Q: A proline sits in a loop of our target, near a helix rich in glutamates. The protein is a cystatin domain-containing protein from Aureitalea marina, possibly just one domain of it, and the binder is a nanobody, numbered sequentially along its chain.

Target: MHCKNPKQDQNSSQQEETEQPRDIVGGWKSVEVNEQIESLAEYALTEKEFDQPIKSISSAKQQVVSGMNYGFDLELMNGDVYQVVIYVDLQGNKQVTKWEKLLGLEGK

Starting nanobody: DVQLVESGGGLVQPGGSLRLSCAASESILGVFQMAWYRQGPGEQRELVAVINSKGHADYADSVKGRFTISRDNAKNMVYLLMSNLRPEDTAVYYCNRFWSLPWGQGTQVTVSS

The two are predicted to dock like this:
């Protein structure tokens, strides 16, 4: 991984300055929910045998590794929320590597 | 780019029914969850109904039991059948692929006596 940027100030709240080995990229970066995130959310639900529709996706992020990790929170229509991480390797194979129900959400 | 066009809105009296239609420009509906949203004057857009790629549907509490979402993937169509309409259902209705931009123009539903 290379740290090359449009030499602009990075004074936003997402200022991340990492010194990382070339083969390993550490930091997570926030991303907007897009078509790929929506597709990964559907994939994760299918892999976990959930039939419920999604109410919302939030906290989307990605992390460059040998491939890509994608993380997000899935809210289901019943109010349950899951923290999800999906690893996508360089060949495009997907694996759900985190599926954790958040217990602190009031009301559900 | 997929374009979504809503239609079927109109003026209806309380207790009436309408069926809204959403036409997609390309055959991608079978892959993604589809939803209907609505936005009243000066209000935030809110989720009304969702249907996932497997055909399972769910609804906001305010419309549960009165609205039915369905999809016809072969025709690239999503529908919202609205029954027992109330004045508070007055809004512009939009379909979308799960909170995706850009939004279509929507279709106006007005419930008034």

What kind of evidence do we have?

A: All structures and outcomes here come from computation, with nothing measured by experiment. Each trial is compared with the template, meaning the best design so far.

Q: The first trial is N52H, in the nanobody's CDR2. What happens?

A: Predicted binding is greatly reduced. N52 lies against the target's loop proline, P53, and hydrogen bonds to the backbone of neighbouring D51. With histidine, no reliable binding arrangement emerges, perhaps because its rigid ring fits poorly here.

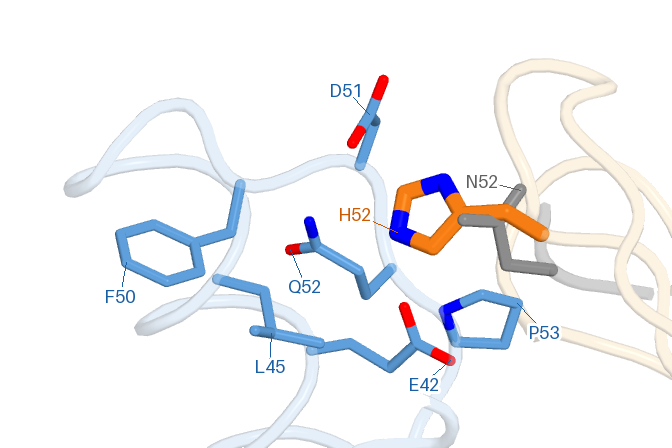
N52H near target D51, Q52 and P53, with the old side chain gray, the new one orange and target residues blue. Only one of the repeated predictions is pictured each time, with dashes for its possible hydrogen bonds; only those that persist from model to model count as bonds in the text.

Q: What about V50Y and D58Y in CDR2, with F98V in CDR3?

A: This variant is predicted to bind far more weakly. In the template, V50 and D58 both rest against target P53 and M77, while F98 covers target E38, I54, S56 and I57. The variant cannot be placed with confidence. The tyrosines may crowd the loop, or valine may be too small, but the trial cannot separate these effects.

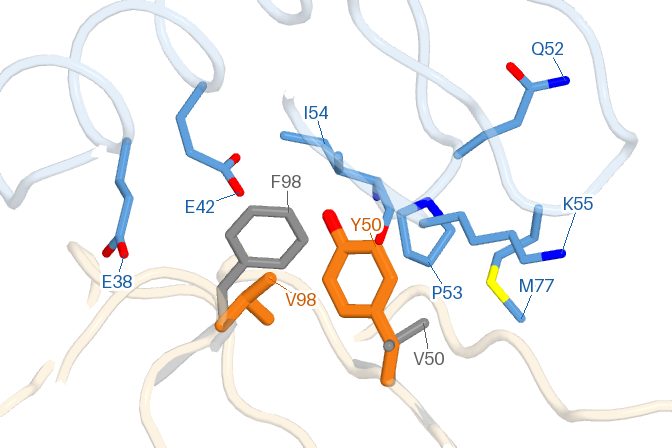
F98V and V50Y overlaid on the earlier pose, near target E38, P53, I54 and M77.

Q: Next come Y59I in CDR2, and R97N and S100R in CDR3.

A: Together they reduce predicted binding. R97 loses its salt bridges to target E35 and E38, as asparagine only grazes E38. R100 trades serine's hydrogen bond to E38 for a salt bridge to target E32, and I59 loses tyrosine's faint contact with target M77. The nanobody's H56 gains a hydrogen bond to the target's D51 backbone, but the weakened hold on the acidic helix plausibly matters more.

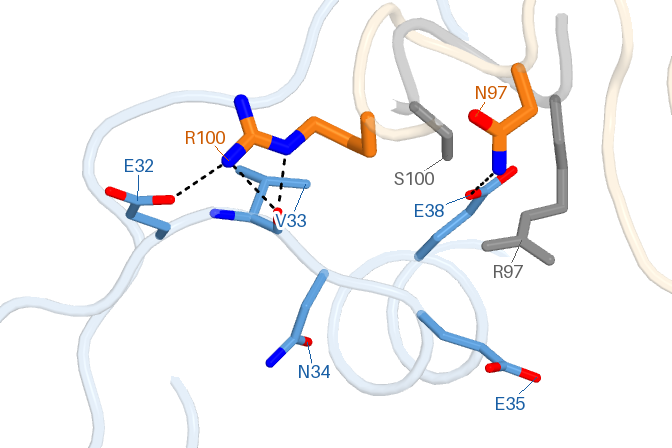
S100R and R97N near target E32, E35 and E38.

Q: And D58N alone, in CDR2?

A: It is predicted to bind more weakly. Asparagine keeps aspartate's contacts with target P53 and M77, but the nanobody's framework residue L47 loses touch with target K55. Removing a negative charge near that lysine might matter, though the contacts offer no clear explanation.

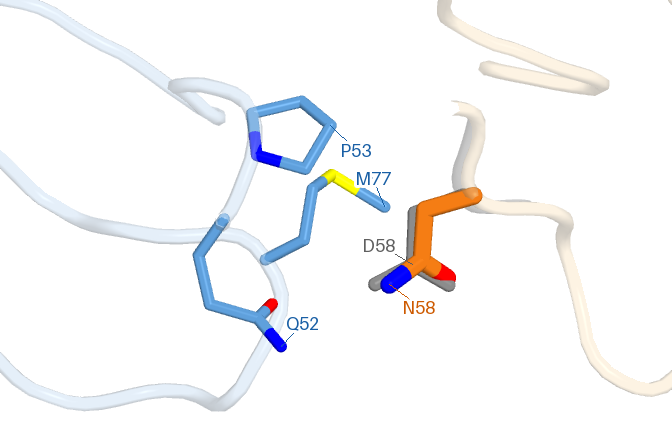
D58N beside target Q52, P53 and M77.

Q: How does R97K fare in CDR3?

A: Predicted binding is essentially unchanged. Arginine pairs with target E35 and E38, whereas lysine pairs only with E35. A positive charge facing this helix seems to be enough. The template keeps R97.

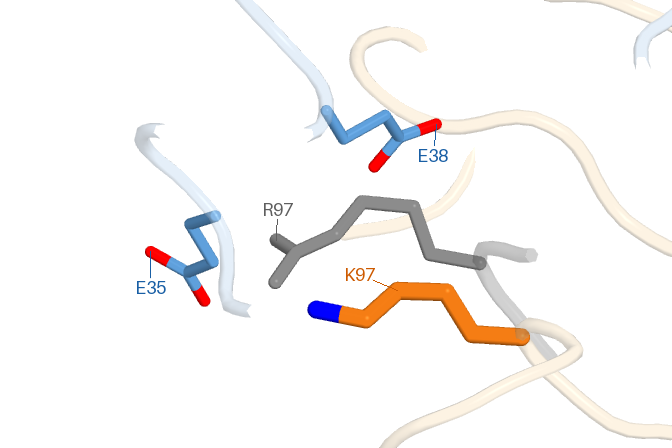
R97K with target E35 and E38.

Q: What does F98Q do, one position along?

A: Predicted binding is reduced. Phenylalanine spans target E38, I54, S56 and I57, but glutamine merely brushes E38 and I54. The nanobody shifts, and its L47 comes away from target K55. A flexible polar chain probably cannot cover this partly hydrophobic patch as a broad ring does.

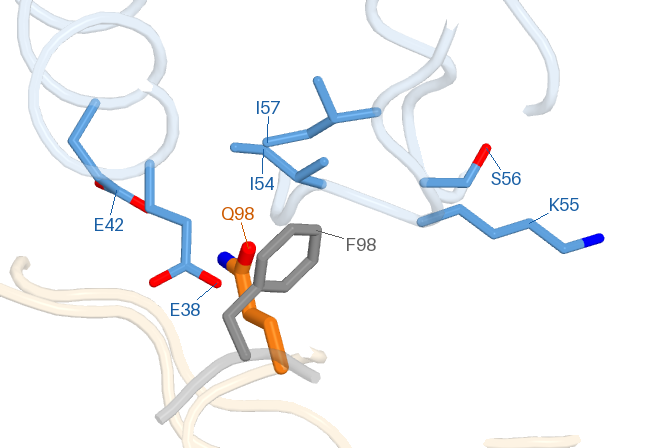
F98Q near target E38, I54, S56 and I57.

Q: Suppose F32E in CDR1 is combined with R97S and S100G.

A: The result is a large drop in predicted binding, with no dependable model of the complex. In the template, F32 lightly touches target E35, R97 pairs with E35 and E38, and S100 hydrogen bonds to E38. Adding a negative charge while removing the partners of those glutamates probably suits the helix badly, though no single mutation can be blamed.

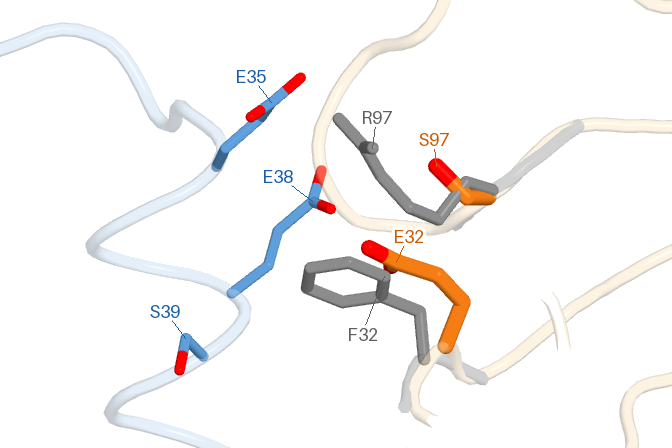
F32E and R97S overlaid on the earlier pose, near target E35, E38 and S39.

Q: And Q33Y in CDR1, together with V50Y and S100R?

A: This combination is predicted to bind much more weakly. Q33 normally sits against target P53 and I54 and hydrogen bonds to the I54 backbone, with V50 also on P53 and S100 bonded to target E38. The variant finds no convincing position. Both trials containing V50Y go this way, which suggests crowding at the proline without isolating it.

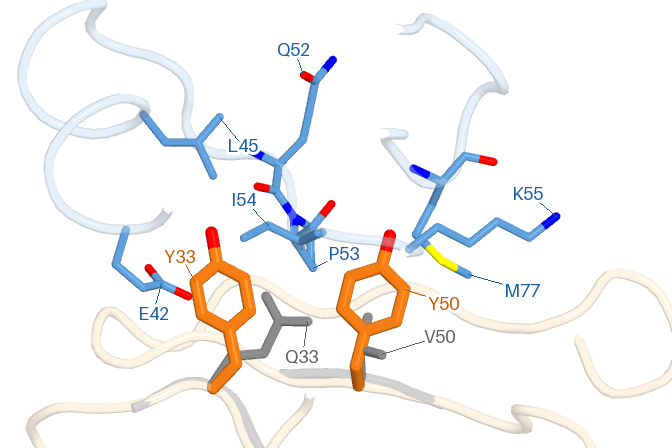
Q33Y and V50Y overlaid on the earlier pose, near target P53, I54 and M77.

Q: What comes of S53T in CDR2?

A: It makes no real difference to predicted binding. Serine and threonine each just skim target E42, so the added methyl group seems neither to help nor to obstruct. S53 stays.

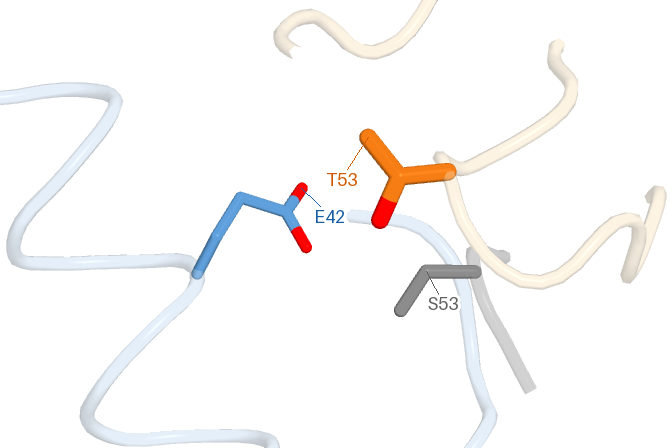
S53T beside target E42.

Q: Back at the nanobody's position 52, how does N52D do?

A: Predicted binding falls sharply, and the docking becomes uncertain. Aspartate has nearly asparagine's shape, but it lacks the amide hydrogens that can bond to the target's D51 backbone. It also brings a negative charge close to that acidic residue, so repulsion is a likely contributor.

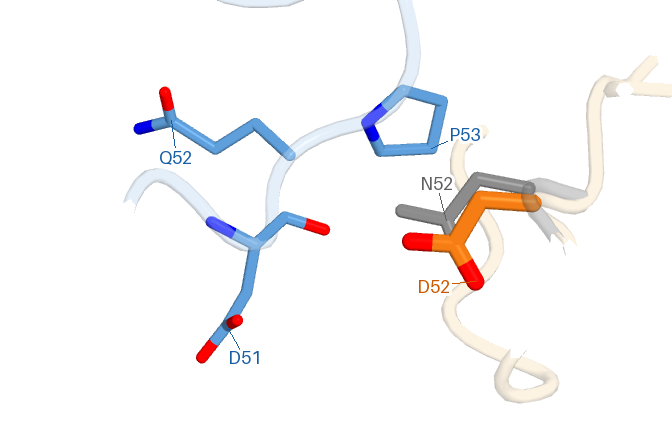
N52D overlaid on the earlier pose, beside target D51, Q52 and P53.

Q: What about H56R, also in CDR2?

A: Predicted binding stays about level. Histidine rests against target D51, while arginine adds a salt bridge to it and reaches target P53. The extra contacts bring no evident benefit, possibly because an exposed charge pair gains little over contact with water. The template retains H56.

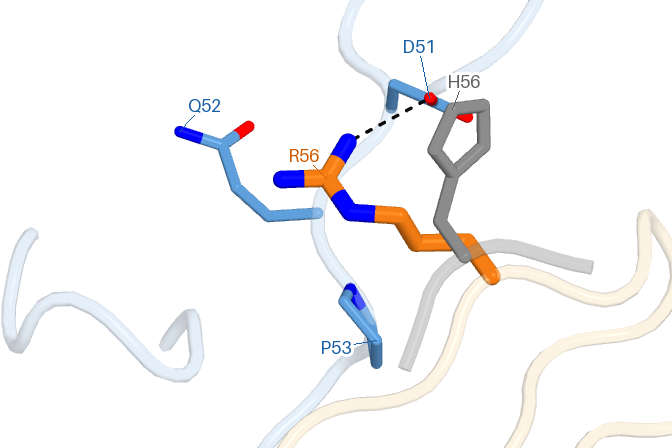
H56R with target D51, Q52 and P53.

Q: Now take N52Q, Y59K and R97I together.

A: The nanobody is predicted to bind far more weakly, and its placement is unresolved. The mutations lengthen the side chain that meets target D51 and P53, replace a tyrosine at the fringe of target M77, and remove the charge that pairs with target E35 and E38. Either the first or the last could plausibly account for the loss.

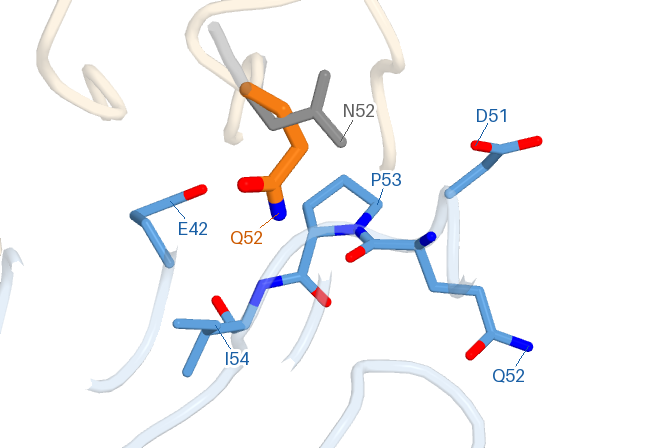
N52Q overlaid on the earlier pose, near target D51, P53 and I54.

Q: What happens with V31K in CDR1?

A: Predicted binding is improved, and this becomes the template. Valine has no lasting contact with the target, and lysine only grazes target E42. Elsewhere, the nanobody's K54 gains a hydrogen bond to target T46 and its W99 settles against target V33 and N34, while its R97 lies less closely against target E35. Extra positive charge near an acidic surface may help, but the lysine's own contact explains little.

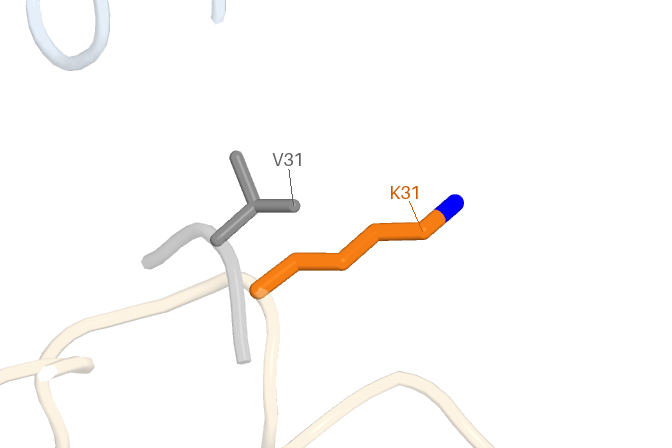
V31K, with no target residue close enough to be drawn.

Q: With K31 in place, what do N52L, K54R and F98Y do?

A: This variant is predicted to bind more tightly, so all three mutations join the template. L52 gives up asparagine's hydrogen bond and lies against target D51 and P53, suggesting that a well-fitting nonpolar side chain can serve here. Where K54 hydrogen bonds to target T46, R54 rests against it, bonds to the target's F50 backbone and forms a salt bridge with D51.

Y98 keeps phenylalanine's contacts with target E38 and I57, leaves I54, and reaches K7, V33 and S56. It also hydrogen bonds to the I57 backbone, which phenylalanine's ring cannot do. As the pose shifts, the nanobody's F32 meets target S39, and its Q33 and S53 make backbone hydrogen bonds to target E42. Meanwhile Q33 leaves target P53, and W99 leaves target V33 and N34. The credit belongs to the combination, since none of these mutations is tested alone.

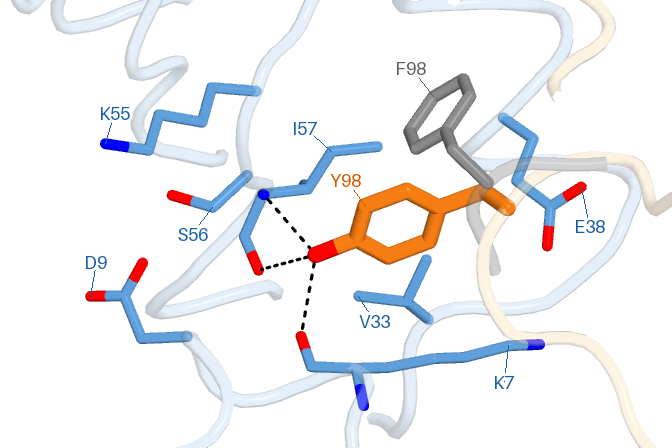
F98Y, with the old binder overlaid on the new pose, near target K7, V33, E38, S56 and I57.

Q: On that template, how does H56F fare?

A: It is predicted to bind much more weakly. H56 now both touches target D51 and hydrogen bonds to it, and phenylalanine keeps only the touch. Given that arginine is tolerated on the starting design, this position appears to need a polar partner for the aspartate.

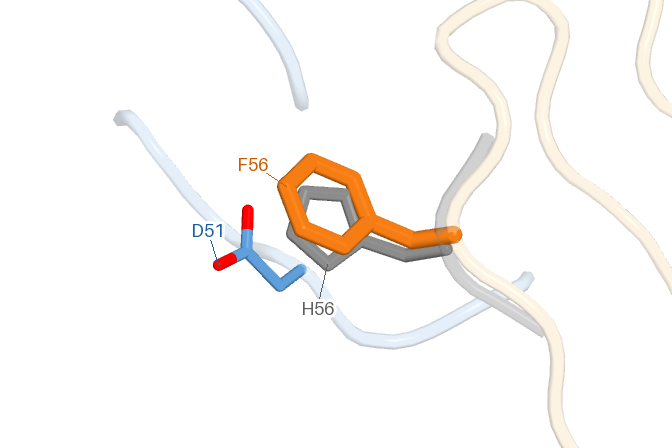
H56F beside target D51.

Q: And W99S in CDR3?

A: Predicted binding is strongly reduced. Tryptophan lies against target P6 and K7, whereas serine hydrogen bonds to the target's K55 backbone in a shifted pose. The nanobody's Q33 regains target P53, and its Y98 picks up target E42 and I54. However, its V50 loses target M77 and its S53 loses its backbone bond and close contact with E42. The large ring probably helps hold the nanobody's orientation.

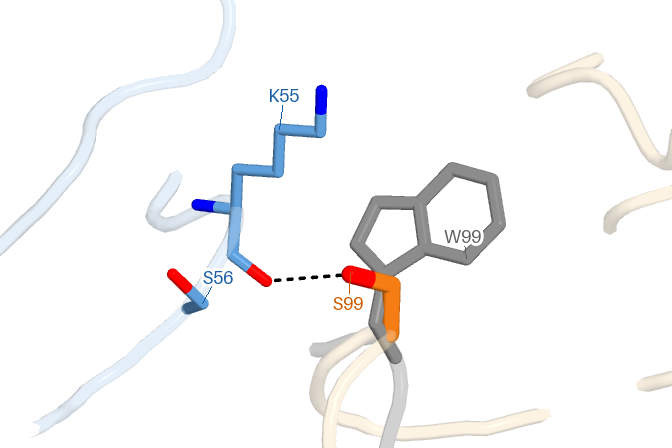
W99S, with the old binder overlaid on the new pose, near target K55 and S56.

Q: What does S100R do on its own?

A: Predicted binding drops steeply. Serine's hydrogen bond to target E38 gives way to close contact and a salt bridge, and the nanobody's Q33 regains target P53. These contacts look favorable and do not explain the loss. Still, every variant containing S100R fares worse than its template, so the bulk may be unwelcome.

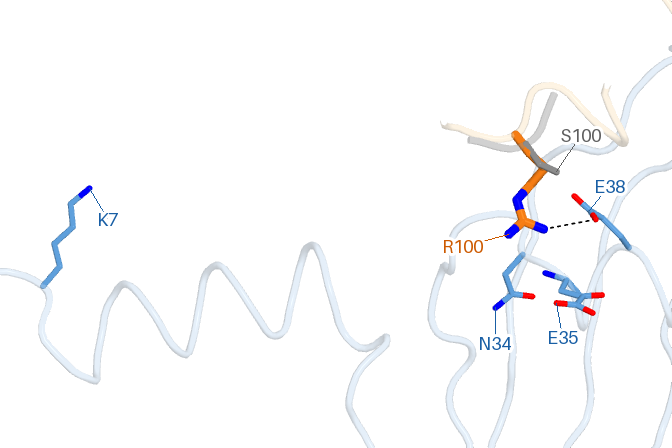
S100R near target K7, N34, E35 and E38.

Q: Which design is best overall?

A: The one carrying V31K, N52L, K54R and F98Y. It is predicted to bind far more tightly than the starting nanobody, with moderate confidence in the modelled interface.

Final nanobody: DVQLVESGGGLVQPGGSLRLSCAASESILGKFQMAWYRQGPGEQRELVAVILSRGHADYADSVKGRFTISRDNAKNMVYLLMSNLRPEDTAVYYCNRYWSLPWGQGTQVTVSS

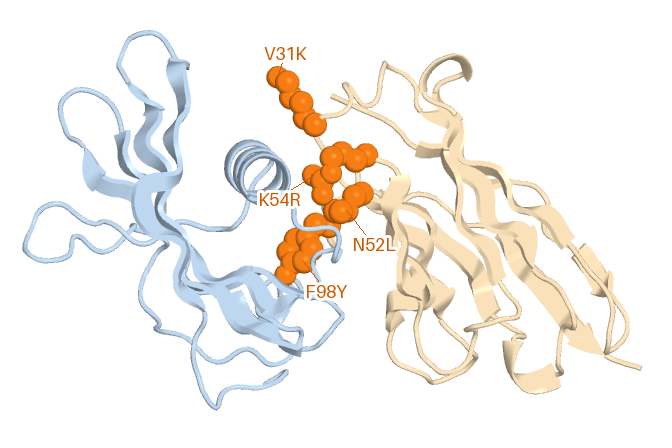
The whole final complex, with the target pale blue, the nanobody pale orange and side chains that differ from the start as orange spheres.

Q: So what does this target want from a binder?

A: At the target's loop around D51 and P53, the predictions favor a close fit with polar partners for the aspartate. The nanobody supplies V50, L52 and D58 against the proline, R54 and H56 at D51, and Q33 at the adjacent I54 backbone.

Along the target's acidic helix, they favor a positive residue at nanobody position 97, a small serine at 100, and lysine at 31 on the periphery. They also favor large aromatics in CDR3: Y98 against target S56 and I57, and W99 against target P6 and K7.

The substitutions to avoid, on these predictions, are histidine or aspartate at nanobody position 52, phenylalanine at 56, asparagine at 58, glutamine at 98, serine at 99 and arginine at 100. Tyrosine at 50 is suspect, though seen only in combinations. Even on this acidic surface, a new salt bridge does not by itself mean tighter predicted binding.